The starting design is a nanobody that rests all three CDR loops on a largely helical patch of bis(5'-adenosyl)-triphosphatase from Spiruromorpha. Every structure and binding effect here is computed rather than measured, and may be mistaken.

Target sequence: MYDFGEHSIASEFVFYRTAYSFCFVNRCPVLVGHVLVCPIRKVTRLTELSNLETSDLFITAKRIQAMLEAHYGTTSSTVCVQDGPESGQTVSHVHIHILPRRKGDFGGNADNVYHELAEHDKPGSEKKFRDKKEMQEEAEVYRSILAKANS

Starting nanobody: QVQLVESGGGLVQPGGSLRLSCAASGFTLRWYGMGWFRQDPGKEREFVAALSWDGDRTAYADSVKGRFTISRDNAKNTLYLQMNNPKPEDTAVYYCARLLNLQRPTLPEEYDYWGQGTQVTVSS

Predicted starting complex, target first:
Amino acid sequence: MYDFGEHSIASEFVFYRTAYSFCFVNRCPVLVGHVLVCPIRKVTRLTELSNLETSDLFITAKRIQAMLEAHYGTTSSTVCVQDGPESGQTVSHVHIHILPRRKGDFGGNADNVYHELAEHDKPGSEKKFRDKKEMQEEAEVYRSILAKANS
Amino acid sequence: QVQLVESGGGLVQPGGSLRLSCAASGFTLRWYGMGWFRQDPGKEREFVAALSWDGDRTAYADSVKGRFTISRDNAKNTLYLQMNNPKPEDTAVYYCARLLNLQRPTLPEEYDYWGQGTQVTVSS
């Protein structure tokens, strides 16, 4: 179990961790392969991270981005942090969004990613959470790839 | 546990057809790219075909383009290789494999699990 704001993320949805960060699959992804990278310590703002935490977080995000692009056969990604409420942060815990991008995603309107991310964390919106079995299967894909890369 | 089991191999005459099947268990096929390789005795495994996780992209070795077709049935968790107009040089053991890196589908090291193989013999 890992804390993500006031939520608990079950271990079966976490596919990678370091001394300072953990990576998990999304209950409500805006695109196929939309994952989150998060410091283990519950920290609300990027500027509150230590230098070690910051370095680890972004190195981890880079590694996960590379893995996702290889797995999905894509060459572009959106990598972003909504830091603070005016930027759309609704879970009070630093998290990096990684989204593998494809030609024609969002109906060809690449900037719709900002709207979709803004809606992603909104409280009270009606959301259809995906099946836990699907989430577990996705996490296992990424574990298998990352385990092979370390061997 | 992950398993890949090939079937459908055998003797075929030149100009005929044969369909190989690869039954997958222990994982859900729809999340992965998949590929077919073949091997002659004493040689390295040779890339034949690959299929992306969403089915939108395929790759074929030049020697089989236009004759072989890779496909899958996600409901049956099964990968296929349709071999039309086989030639004697297509005689080999055929292996299916699970692909981890769609950027490099021709490289055997990018595949993490392999089947036991099925023999295809094309009569001369």

Numbering runs sequentially along each chain, with no antibody scheme. In CDR1, Trp31 lies against the target's Glu134, Glu137, Glu138 and Val141. In CDR2, Trp53 covers target Val32 and Tyr72. CDR3 reaches from target Ala70 and Thr74 across to Ile145 and Lys148. Each variant is made from the best design so far, called the parent.

## L100W

Is L100W likely to improve, impair or maintain binding? It is predicted to improve it greatly, and becomes the parent. In CDR3, Leu100 leans on target Ile145 and Lys148. Tryptophan keeps Ile145 and hydrogen-bonds through its backbone to target His71, which binder Tyr32 now also touches. The larger ring may seat the loop better between the helices.

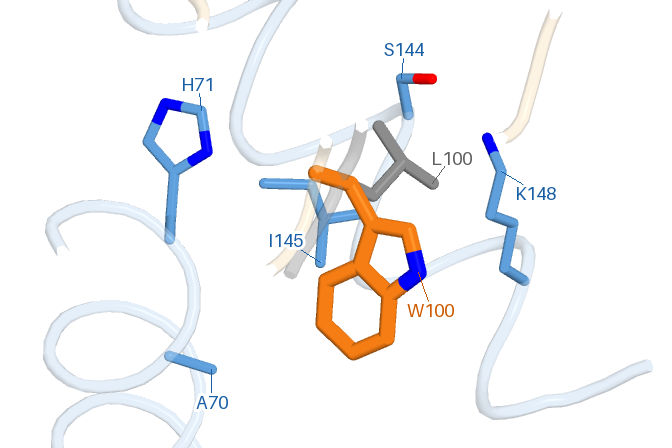
L100W, with the old side chain gray, the new one orange, and target residues including His71, Ile145 and Lys148 blue. Throughout, dashed lines are the polar contacts of just the one model drawn; the description keeps to bonds found in a majority of the models.

## T28S+Y32W+D112S

True or false: would T28S+Y32W+D112S outperform the parent? True, it is predicted to bind better, and all three edits carry forward. Trp32 retains tyrosine's contacts with target His71 and Val141 and adds Ile145. The serines give up Thr28's hydrogen bond to target Glu137 and Asp112's salt bridge to target Lys148. Broader nonpolar packing may outweigh those losses, but no edit can be credited alone.

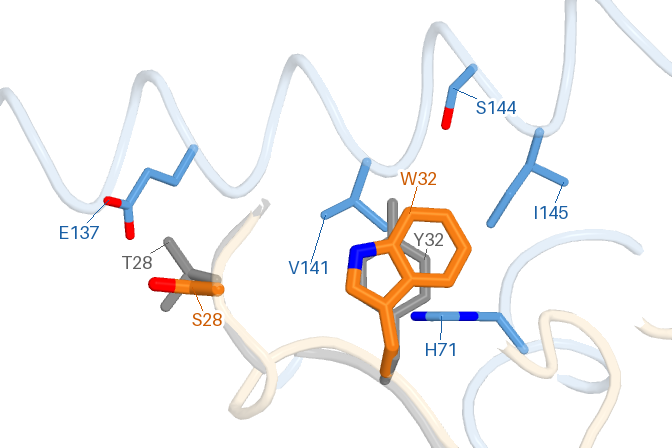
Y32W and T28S beside target His71, Glu137, Val141 and Ile145.

## T58A

What verdict does T58A earn? A favourable one: predicted binding goes up, and the edit is kept. Neither threonine nor alanine at this CDR2 position holds a contact with the target, and neighbouring Arg57 stops packing against target Gly73. The contacts do not explain the gain.

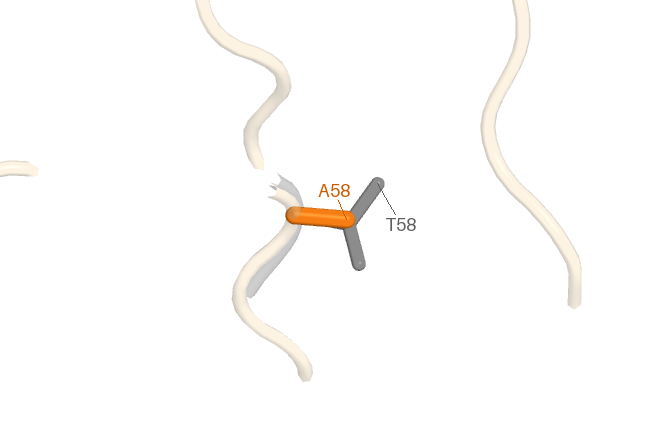
T58A, with no target residue near enough to draw.

## W32S+R57N+Q103T

Does W32S+R57N+Q103T improve or worsen binding? It worsens predicted binding sharply, so the parent stays. The edits replace Trp32's broad ring, Arg57, which bonds to the backbone of target Tyr72 and Gly73, and Gln103, which bonds to that of target Thr74. The variant cannot be placed reliably, and this result alone cannot divide the blame.

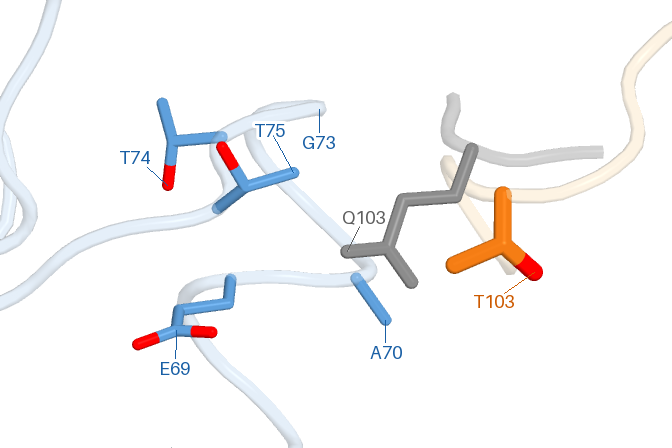
Q103T laid onto the parent's pose, near target Ala70, Gly73 and Thr74.

## W100F

Would W100F make the binder better? Probably not; it looks far worse in the prediction. Trp100 touches target Ala70 and Ile145 and bonds to His71, whereas phenylalanine rests only on Lys148. Like the original leucine, it may be too small to hold CDR3 in place, despite being aromatic.

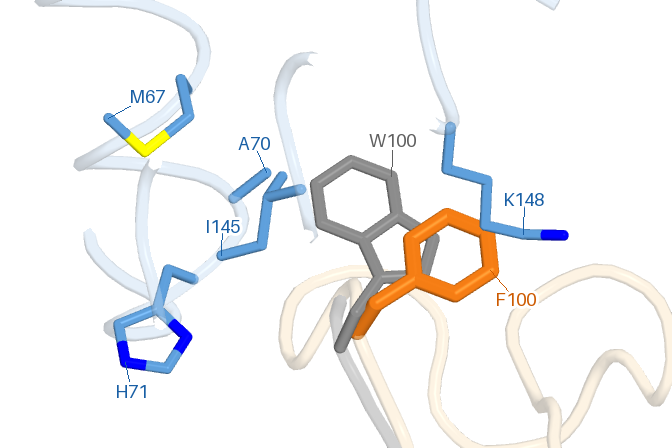
W100F among target Ala70, His71, Ile145 and Lys148.

## L102F

Should L102F improve, impair or maintain binding? It is expected to maintain it, and the parent stays. The side chain shifts from target Tyr72 to Gly73, while the main-chain hydrogen bond with target Ala70 survives. That bond may matter more than which hydrophobic group sits here.

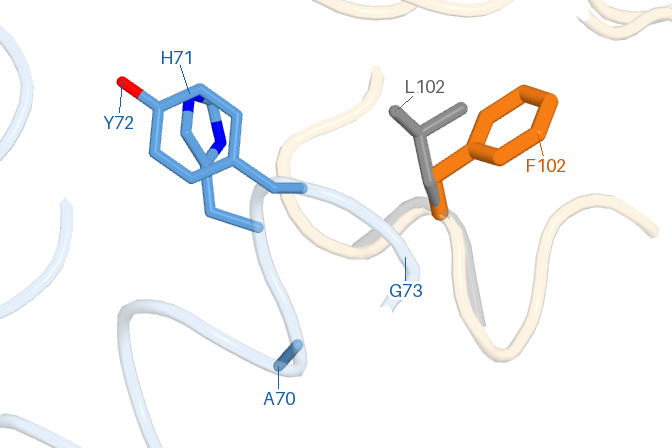
L102F beside target Ala70, Tyr72 and Gly73.

## D54G

Is it true that D54G would beat the parent? No, it is predicted to fall far short. Asp54 in CDR2 has no lasting target contact, yet the glycine variant finds no dependable placement. Contacts offer no explanation, though aspartate may help shape the loop.

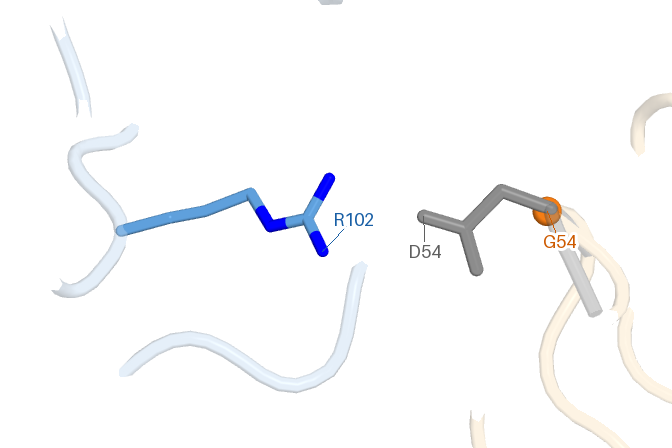
D54G laid onto the parent's pose, near target Arg102.

## R57N

What is the verdict on R57N? Neutral: predicted binding is flat, and the edit is not kept. The shorter asparagine loses arginine's hydrogen bonds to the backbone of target Tyr72 and Gly73. Those bonds seem dispensable, perhaps because water can replace them.

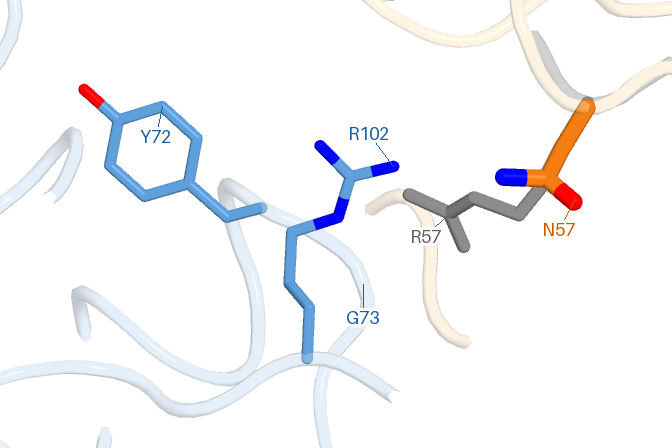
R57N near target Tyr72, Gly73 and Arg102.

## R30Y

Can you tell whether R30Y helps or hurts binding? It is predicted to hurt badly. Arg30 in CDR1 forms a salt bridge with target Glu134, and with tyrosine no convincing complex emerges. A positive charge probably suits this glutamate-rich helix in a way a neutral ring cannot.

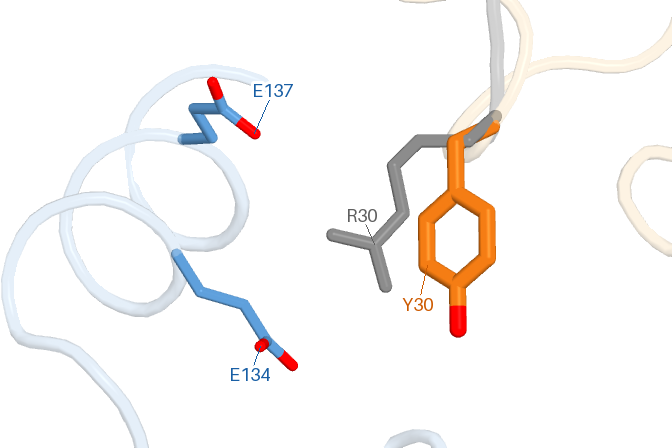
R30Y laid onto the parent's pose, near target Glu134 and Glu137.

## Q103Y

Would Q103Y give a better binder? Probably not; modelled binding is worse. Tyrosine keeps glutamine's contacts with target Ala70, Gly73 and Thr74 and adds Glu69. Other contacts appear too, although binder Asn101 leaves target Ala70. The contacts do not clearly explain the decline.

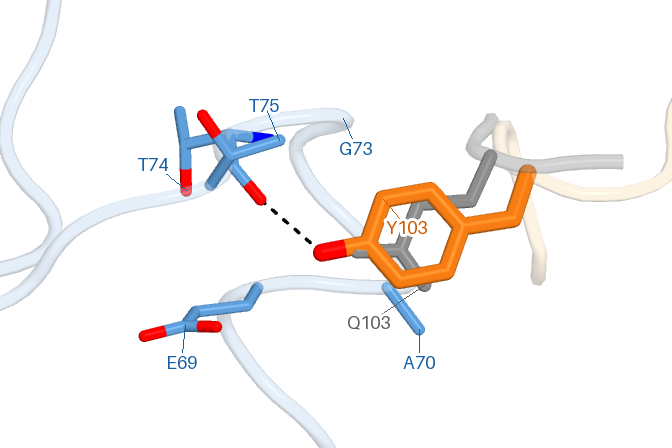
Q103Y against target Glu69, Ala70, Gly73 and Thr74.

## W32S

Is W32S alone likely to strengthen, weaken or preserve binding? It is predicted to weaken it severely. Tiny, polar serine cannot match tryptophan's coverage of target His71, Val141 and Ile145, and the binder's position becomes uncertain. This edit could by itself account for the result of W32S+R57N+Q103T.

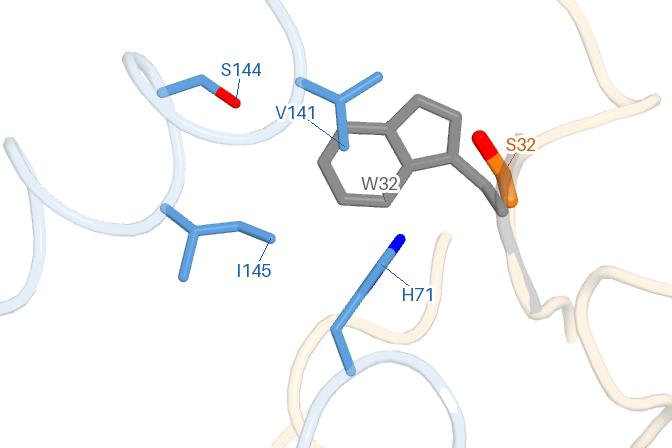
W32S laid onto the parent's pose, by target His71, Val141 and Ile145.

## D54W

True or false: would D54W outdo the parent? False, it is predicted to do far worse, with no trustworthy placement. Asp54 has no steady target contact to lose. Since both glycine and tryptophan fare poorly, CDR2 may depend on aspartate's charge or its ability to stabilise a turn.

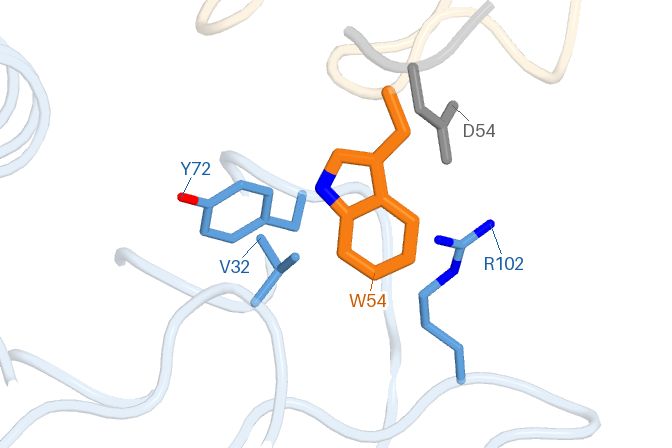
D54W laid onto the parent's pose, near target Val32, Tyr72 and Arg102.

## W31L

How should W31L be judged? Unfavourably: computed binding goes down. Leucine keeps the backbone bond to target His71 and still touches Glu137 and Val141. It loses tryptophan's reach to target Glu134 and Glu138 and its hydrogen bond to Glu137, suggesting that both the ring's breadth and its NH group are useful.

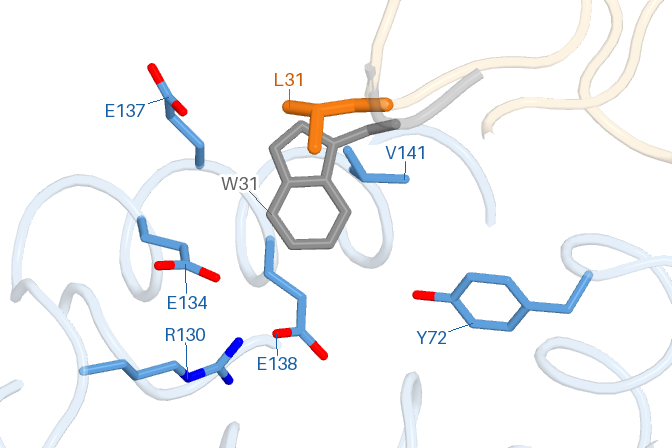
W31L against target Glu134, Glu137, Glu138 and Val141.

## W32S+W100L+Q103R

Does W32S+W100L+Q103R raise or lower binding? It lowers predicted binding steeply, leaving no credible arrangement. Both tryptophans that meet target Ile145 are gone. W32S is already very damaging alone, so little can be inferred about the other edits.

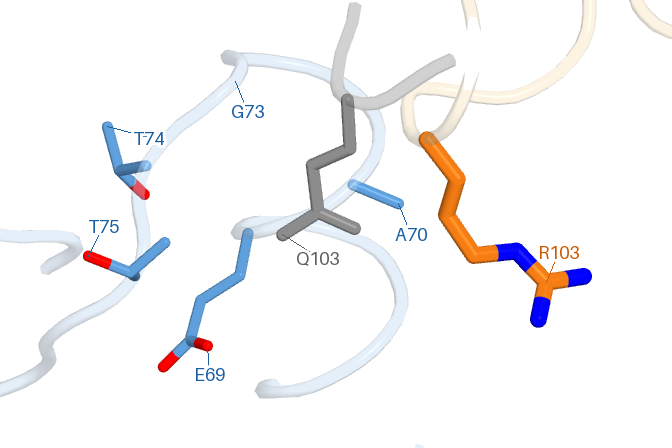
Q103R from this variant laid onto the parent's pose, near target Glu69, Ala70 and Thr74.

## Q103R

Would Q103R alone improve the binder? Probably not; predicted binding looks unchanged, and the parent stays. Arginine still lies against target Ala70 and Gly73, but trades glutamine's bond to the Thr74 backbone for a salt bridge with target Glu69. The exchange appears roughly even.

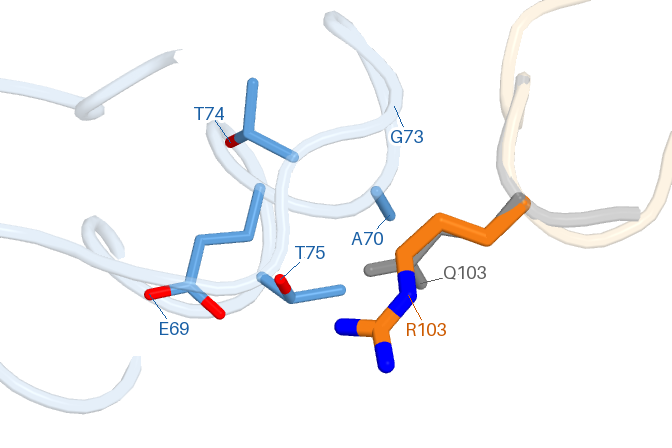
Q103R beside target Glu69, Ala70, Gly73 and Thr74.

## W32I

Would you expect W32I to improve, impair or maintain binding? It is predicted to impair it greatly. Isoleucine holds target Val141 but loses His71 and Ile145, while binder Trp100 lets go of target Ala70 and His71. Hydrophobicity alone seems insufficient, and the large ring may also brace CDR3.

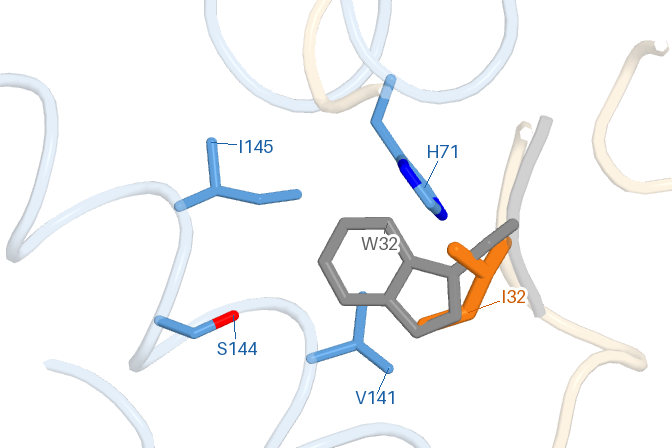
W32I beside target His71, Val141 and Ile145.

## D56E

Is it true that D56E would surpass the parent? No, the two are predicted to tie, so Asp56 stays. Neither residue at this CDR2 position engages the target steadily, and the longer side chain keeps the same charge, which may be why it is tolerated.

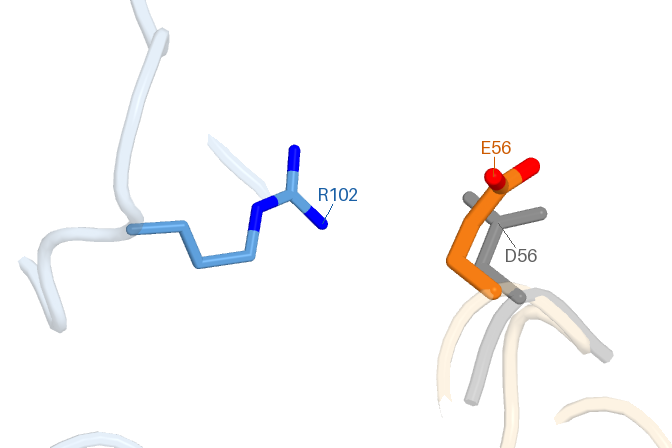
D56E near target Arg102.

## N101S+L102E+Q103N

What verdict fits N101S+L102E+Q103N? Unfavourable: predicted binding drops a long way, and no reliable complex forms. In the parent, all three CDR3 residues meet target Ala70, and Leu102 lies on target Tyr72. Placing a charge there while shortening both neighbours may spoil the fit, but the effects cannot be separated.

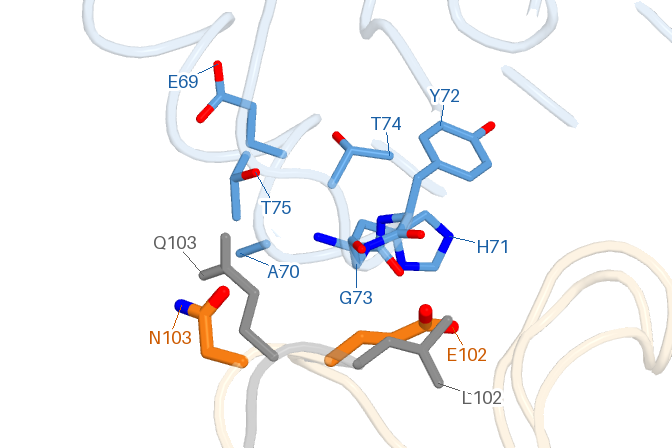
L102E and Q103N laid onto the parent's pose, along target Glu69 through Thr75.

## The resulting design

The best design carries T28S+Y32W+T58A+W100 in place of leucine, together with D112S. It is predicted to bind far better than the start, with a confidently modelled interface in which Ser112 hydrogen-bonds to target Lys148.

Final nanobody: QVQLVESGGGLVQPGGSLRLSCAASGFSLRWWGMGWFRQDPGKEREFVAALSWDGDRAAYADSVKGRFTISRDNAKNTLYLQMNNPKPEDTAVYYCARLWNLQRPTLPEEYSYWGQGTQVTVSS

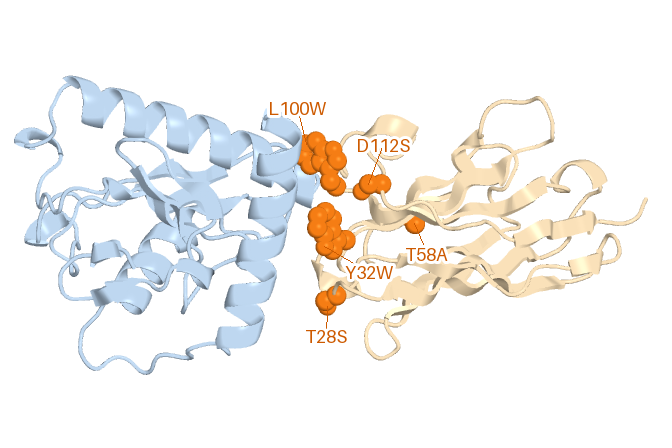
The whole final complex, with the target pale blue, the binder pale orange and side chains that differ from the start as orange spheres.

What does this target want from a binder? The predictions favour tryptophans at binder positions 32 and 100, together covering target Ala70, His71, Val141 and Ile145. They favour Trp31 and a positive Arg30 against the acidic helix around target Glu134. Trp53 on target Val32 and Tyr72 also belongs to the interface, though no variant tests it.

There is more freedom elsewhere in the binder. Position 102 accepts leucine or phenylalanine, each bonding through its backbone to target Ala70. Position 103 accepts glutamine or arginine, 57 arginine or asparagine, and 56 either acid, while 58 prefers alanine to threonine. The predictions argue against shrinking residues 31, 32 or 100, putting tyrosine at 30 or 103, combining N101S+L102E+Q103N, or replacing Asp54, which seems to matter without any steady contact with the target.